Substitutions in a minibinder against 5-formyltetrahydrofolate cyclo-ligase

The starting design was a 91-residue minibinder that rested its fourth and fifth helices against a bacterial 5-formyltetrahydrofolate cyclo-ligase. All structures and effects on binding here were computed rather than measured, so they are at best reasonable guesses.

Target sequence: MEDKKTIRQQMKARLQQLTDEQKQAYDKEIARNLYALPLWQNATTIGITISRGIEVNTKPIIEKAWQAGKAVAVPKCDPVTKTMRFREICSFSQLESVYFDLWEPIAAVTREVAADDIDVMIVPGICFSRNGYRIGYGGGYYDRYLQHFSQTTISLAYTFQVIDDIPSEPHDIPVQQIITNDEVIVCDE

Starting binder: RYKPRGHPMTREEFLNDPEYQELQREAEELKAKGSPAVREVIEDLFELLAESFASPIFQKAVQETLREYKEGEIDDEEALEELHLFIRHLP

Predicted complex (target, then binder):
Amino acid sequence: MEDKKTIRQQMKARLQQLTDEQKQAYDKEIARNLYALPLWQNATTIGITISRGIEVNTKPIIEKAWQAGKAVAVPKCDPVTKTMRFREICSFSQLESVYFDLWEPIAAVTREVAADDIDVMIVPGICFSRNGYRIGYGGGYYDRYLQHFSQTTISLAYTFQVIDDIPSEPHDIPVQQIITNDEVIVCDE
Amino acid sequence: RYKPRGHPMTREEFLNDPEYQELQREAEELKAKGSPAVREVIEDLFELLAESFASPIFQKAVQETLREYKEGEIDDEEALEELHLFIRHLP
Repeated sequence: MEDKKTIRQQMKARLQQLTDEQKQAYDKEIARNLYALPLWQNATTIGITISRGIEVNTKPIIEKAWQAGKAVAVPKCDPVTKTMRFREICSFSQLESVYFDLWEPIAAVTREVAADDIDVMIVPGICFSRNGYRIGYGGGYYDRYLQHFSQTTISLAYTFQVIDDIPSEPHDIPVQQIITNDEVIVCDE
Repeated sequence: RYKPRGHPMTREEFLNDPEYQELQREAEELKAKGSPAVREVIEDLFELLAESFASPIFQKAVQETLREYKEGEIDDEEALEELHLFIRHLP
């Protein structure tokens, strides 16, 4: 039995144990599995984070989306209201640093993208269950956003980030699929 | 144009406001329990709150983040990120 804080700490430590070589191989395989999915191939606009340090690397995925003519929307957080607004970027130069490697789109040179215009949302997390529940980063930004998001939701994860016991609340919103370096998990029963 | 309320508040008047003093007391409790990094960002944020005469709405949002940290809803790194977002959002 573990609380969310302990699970987060243990998983962050495990992620830090990846060598650069292992991480690159896993990131490549996750991306390959993603690109093979019709949900990716048919999407015209994706919502995705700018990955940080130990996370699955999203930069190659963003570049692949642009090469395929897809729009890429990334989140900008408002800590006063605890909301996110997704804004389209056409270049990494449209980002600004908030804190070290936490990047957000520059509002003055980007446009907002409504939830209804995002075909696939790639939702971050630290740990996942096979039925799609997540232990995410704090603040609850994605949990709030997903209450108003009705399109496809997926997560990218290393296989070891999928665990059996995730404490969940009745109001938590699971993702529909988890793409790992070993498999694609369809999360409904 | 609009006419801001609460001006001309002095720094002393801001610092002596009972709601702000309560927020500071809550922050001091957390500085004693948090990591050195969390203590440092709280100190930085509160200097900026005073310098900017941060609004009651802004102060209440900070208070909620501190409560989340106190209750273990967010961990040290998550608190650091959120507190830095507040620093970036100050006028």

Helix 5 supplied most of the interface. Its Leu80, Glu81, His84, Leu85, Phe86 and His89 lay across a largely nonpolar surface formed by target Pro79, Val80, Val98, Tyr99 and Leu102, while Phe58 and Ala61 of helix 4 also met target Val80. Around this patch, binder Asp75 paired with target Lys12, binder Glu77 and Glu81 with target Arg52, and binder Glu68 and Glu82 with target Lys82. This design was the current lead until a candidate improved on it.

For D75Q+E77Q, the predicted change in binding was a large decrease. Binder Asp75, in the loop before helix 5, and Glu77, within that helix, had formed salt bridges to target Lys12 and Arg52. Glutamine can hydrogen-bond but has no charge, so lost attraction was a plausible cause. The candidate could not be placed reliably on the target and was dropped.

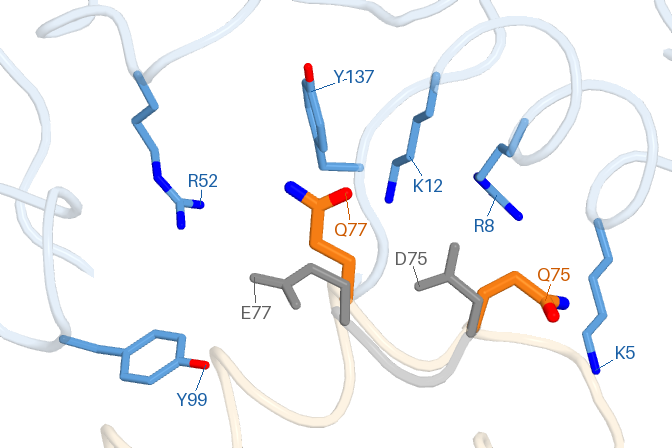
D75Q and E77Q are laid onto the earlier pose near target Lys12 and Arg52, with old side chains gray, new ones orange and target residues blue. Here and below, any dashes link polar atoms that lie close in one sampled model; some don't hold up in repeat predictions, and the text doesn't count them.

F58Y+E68D+E77K+E78Q was evaluated for binding, and the prediction was unfavorable. It added a hydroxyl to the ring on target Val80, shortened the acid paired with target Lys82, reversed the charge facing target Arg52 and neutralized an acid near target Arg8. Poorer charge matching may have mattered, but no dependable pose emerged to show it.

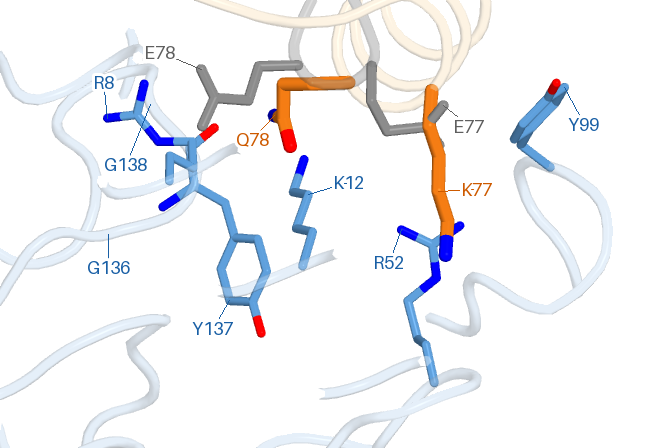
E77K and E78Q are shown with target Arg8, Lys12, Arg52 and Tyr137.

The E68P+L80Y candidate was modelled as a far worse binder than the current lead, with no settled position on the target. Proline removed the acid that had bridged to target Lys82 and may have distorted helix 4, since it lacks a backbone amide hydrogen. Tyrosine added bulk where binder Leu80 had fitted against target Tyr99.

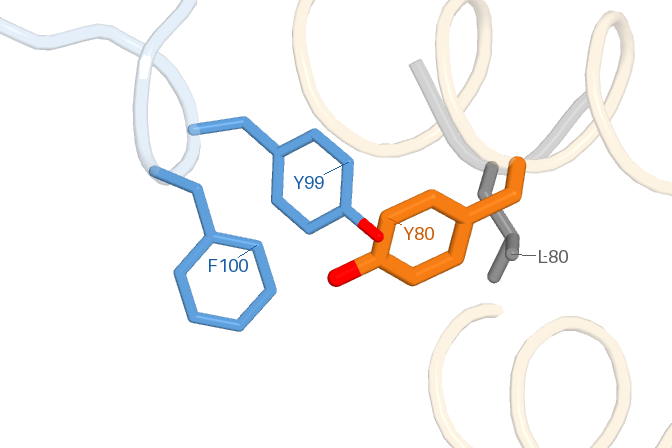
L80Y is laid onto the earlier pose beside target Tyr99 and Phe100.

With E73D+H89Q in place, predicted binding rose. Binder Gln89, near the end of helix 5, kept histidine's packing against target Pro79 and added a hydrogen bond to target Asp78, a natural partner for an amide. In the binder loop, Asp73 grazed target Lys5 and Arg8, where glutamate had grazed only Arg8. Binder Glu71 also gained a backbone hydrogen bond to target Lys5, and binder Glu82 settled against target Pro79. Either substitution could have helped, and both were carried forward.

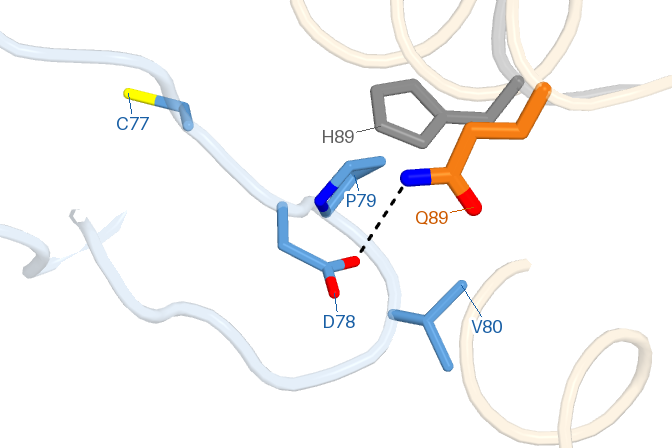
H89Q is shown with target Cys77, Asp78, Pro79 and Val80.

Following F58L+L80F, the binder was expected to hold the target far less tightly. The side chain on target Val80 shrank, while the one on target Tyr99 grew. Both stayed hydrophobic, which suggested that shape mattered, although the pose was too uncertain to inspect. The current lead stood.

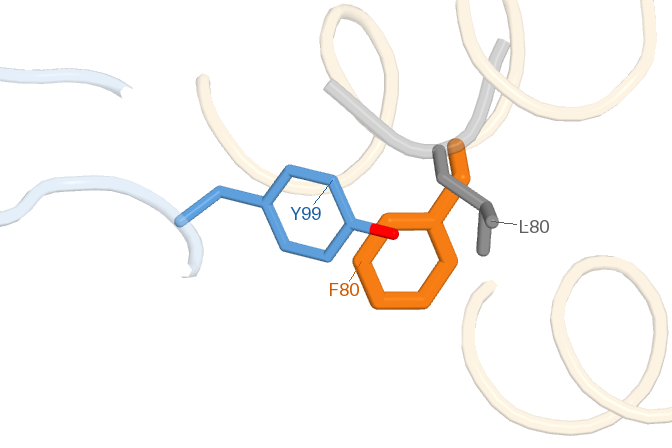
L80F is shown beside target Tyr99.

Introduced into the current lead, E40K+I57E tightened predicted binding, and both substitutions were kept. Binder position 40, in helix 3, had no lasting target contact before or after, and position 57, in helix 4, only brushed target Val80 in either form. The salt bridge from binder Glu68 to target Lys82 was lost. The contacts did not explain the gain.

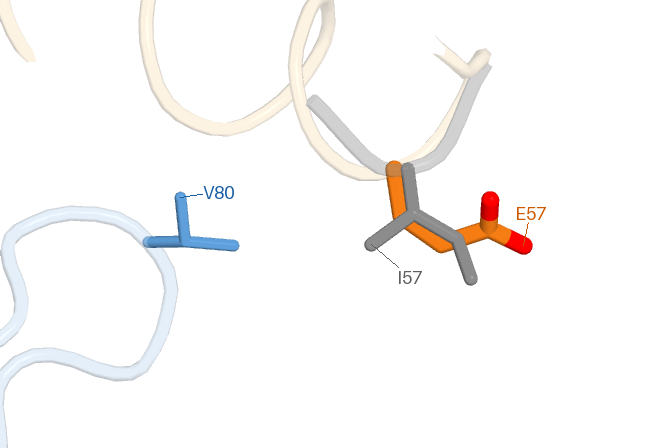
I57E is shown beside target Val80.

For G72D+E77V+E82K+H84V, the computed change was a large drop in binding, and no trustworthy pose was found. Binder Glu82 had paired with target Lys82, hydrogen-bonded to Tyr141 and packed against that tyrosine and Pro79. A lysine there would probably repel the target's lysine. Binder His84 also gave up the ring that had rested on target Tyr99, and both new valines were poor helix formers. Binder Gly72 and, by this stage, Glu77 had made only glancing contacts.

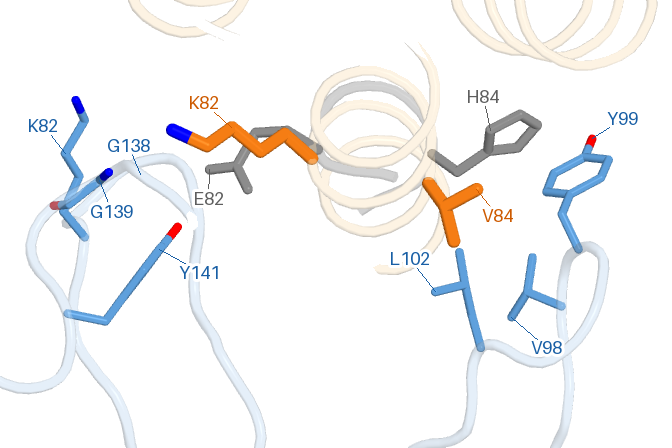
E82K and H84V are shown with target Lys82, Val98, Tyr99 and Tyr141.

When F58K+R67K+E68D+D73E was assessed, the predicted effect was unfavorable. Binder Lys58 still lay against target Val80, and position 67 remained out of steady contact. Binder Asp68 lost glutamate's faint contact with target Lys82. In the current lead, Asp73 had come to form a salt bridge with target Lys5, whereas the longer Glu73 merely skimmed target Arg8. That loss may have contributed, along with binder Glu82 leaving target Pro79, despite closer packing of binder Glu57 on target Val80.

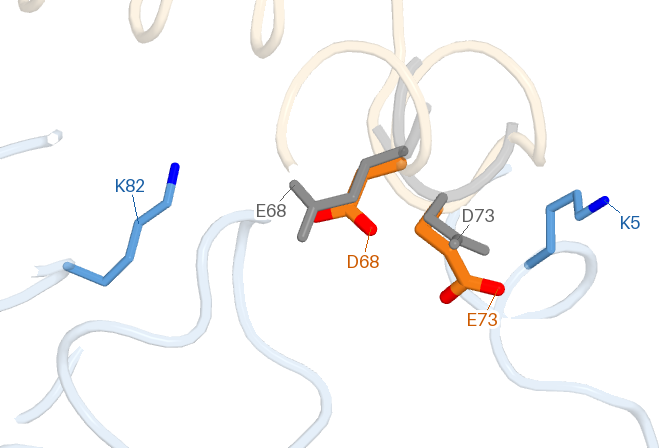
D73E and E68D are shown with target Lys5 and Lys82.

The E71D+G72D+I74T+L85I candidate was predicted to be a much worse binder than the current lead, and its placement was unresolved. Binder Leu85 had sat between target Pro79 and Val98, where isoleucine, branching closer to the backbone, might fit less well. The other substitutions altered the end of helix 4 and the following loop, where Glu71 had made its backbone hydrogen bond to target Lys5 and Gly72 and Ile74 had touched the target lightly.

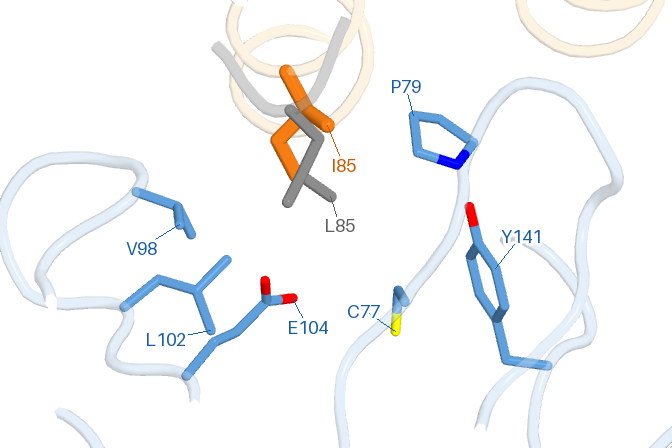
L85I is shown among target Pro79, Val98 and Leu102.

With E57D+F58Y+E81H+L85F in place, modelled binding fell sharply and no clear pose remained. Binder positions 57 and 58 had bordered target Val80, and binder Glu81 had paired with target Arg52 while touching Leu102. Phenylalanine at binder position 85 may have been too large for the space by target Pro79 and Val98, though its effect was not isolated.

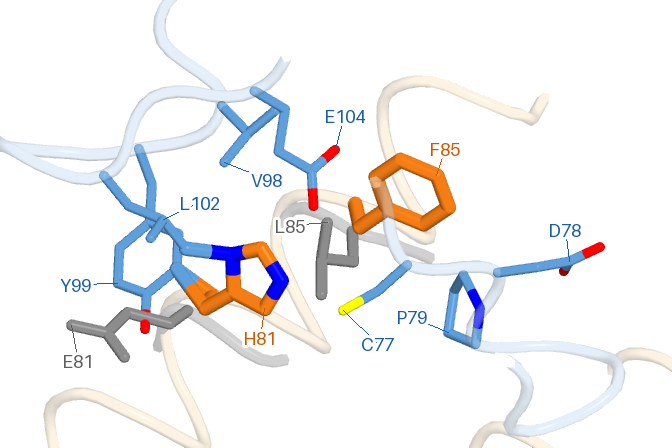
L85F and E81H are shown with target Pro79, Val98, Tyr99 and Leu102.

Following Q24L+G34A+F46M+E81I, the binder was expected to bind more tightly, and this candidate became the current lead. Only position 81 made steady target contact. Isoleucine there gave up glutamate's packing and salt bridge with target Arg52 but stayed against target Leu102, a suitable nonpolar neighbor. Meanwhile, binder Glu77 regained its bridge to Arg52. This division of labor may have helped, but so might the substitutions away from the interface.

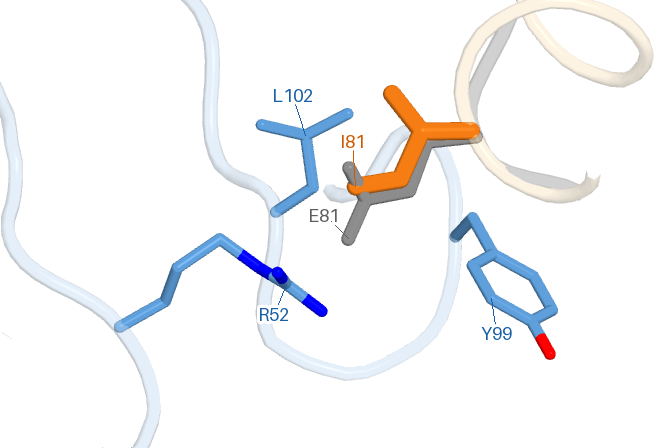
E81I is shown with target Arg52, Tyr99 and Leu102.

Built into the current lead, E68R+R88K loosened predicted binding. Binder Glu68 had only brushed target Lys82, and arginine brought a like charge close to it, though it gained a hydrogen bond to the backbone of target Gly138. Binder Arg88, in helix 5, had by now bridged target Glu96 and Glu104 despite the nearby Lys76. Lysine kept the Glu96 bridge and packed against Glu96 and Val98 but lost Glu104, perhaps because its smaller charged group could not span both acids.

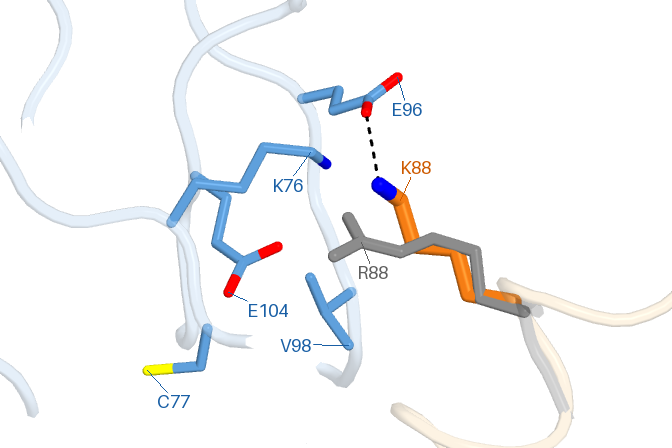
R88K is shown with target Lys76, Glu96, Val98 and Glu104.

For E77Q+L85A, the predicted change in binding was a steep decrease, with no reliable pose. Glutamine removed the charge paired with target Arg52, and alanine removed most of the side chain lying on target Pro79 and Val98. Either loss could have been responsible.

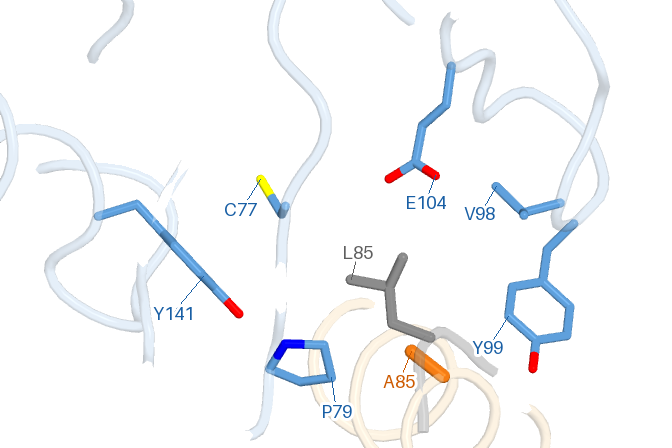
L85A is shown among target Cys77, Pro79 and Val98.

A61E+H84L was evaluated, and the computed verdict was strongly unfavorable. The small binder Ala61 had sat against target Val80, where a longer, charged glutamate would probably be hard to accommodate. Leucine replaced the histidine ring that had met target Tyr99. The candidate found no convincing position, so these remained inferences.

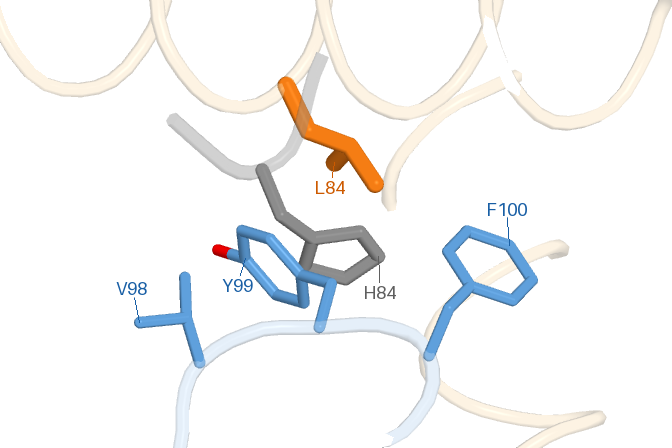
H84L is shown with target Val98, Tyr99 and Phe100.

The E68Y+R88Y candidate was modelled as a worse binder than the current lead. Binder Tyr68 lost even the faint contact with target Lys82. Binder Tyr88 hydrogen-bonded to target Glu96 and lay against it and Val98, but a neutral ring could not replace arginine's salt bridges, a likely cost. Nearby, binder Leu85 shifted from target Val98 to Cys77 and Leu102, and binder Ile81 lost its packing on Leu102.

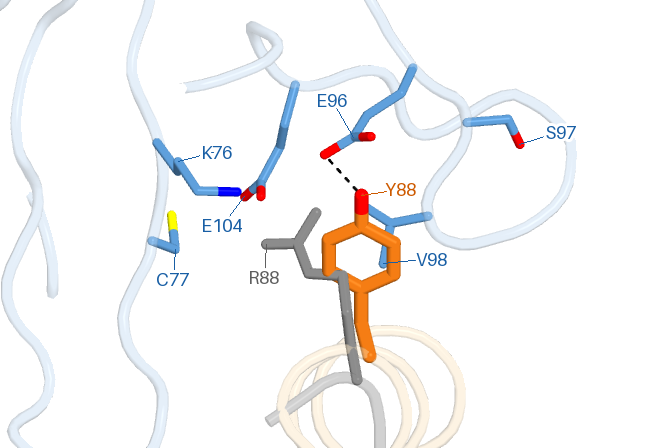
R88Y is shown with target Lys76, Glu96, Val98 and Glu104.

The best design overall therefore carried Q24L+G34A+E40K+F46M+I57E+E73D+E81I+H89Q. It was predicted to bind far better than the starting design, with a confidently modelled interface.

Final binder: RYKPRGHPMTREEFLNDPEYQELLREAEELKAKASPAVRKVIEDLMELLAESFASPEFQKAVQETLREYKEGDIDDEEALIELHLFIRQLP

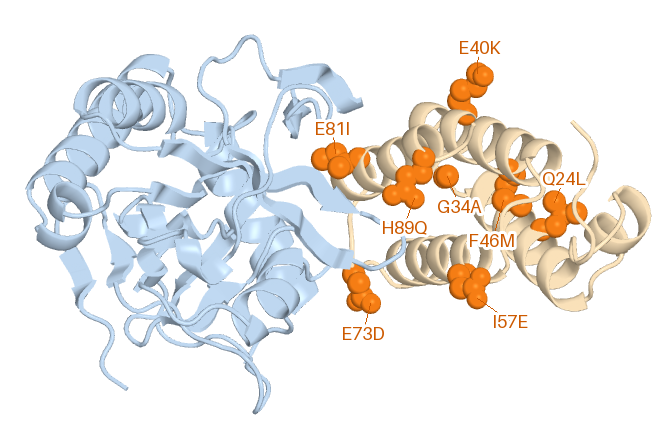
The final complex is shown with the target pale blue, the binder pale orange and the side chains that differ from the start as orange spheres.

The predictions favored a closely fitted, mostly nonpolar center. Binder Phe58 and Ala61 covered target Val80, binder Leu85 and Phe86 gathered around target Pro79, binder Leu80 and His84 met target Tyr99, and binder Ile81 met target Leu102. Every candidate that replaced Leu85, His84 or Phe58, or put an aromatic ring at binder position 80, fared worse, although each also carried other substitutions.

Around that center, the predictions favored complementary polar groups: acids at binder positions 75, 77, 78 and 82 facing target Lys12, Arg52, Arg8 and Lys82, arginine at 88 spanning target Glu96 and Glu104, and glutamine at 89 reaching target Asp78. Salt bridges from binder positions 68 and 81 appeared dispensable. With the same caution about combined substitutions, the predictions argued against neutralizing or reversing the retained acids, replacing Arg88, putting a large charged side chain at position 61, or placing proline in helix 4.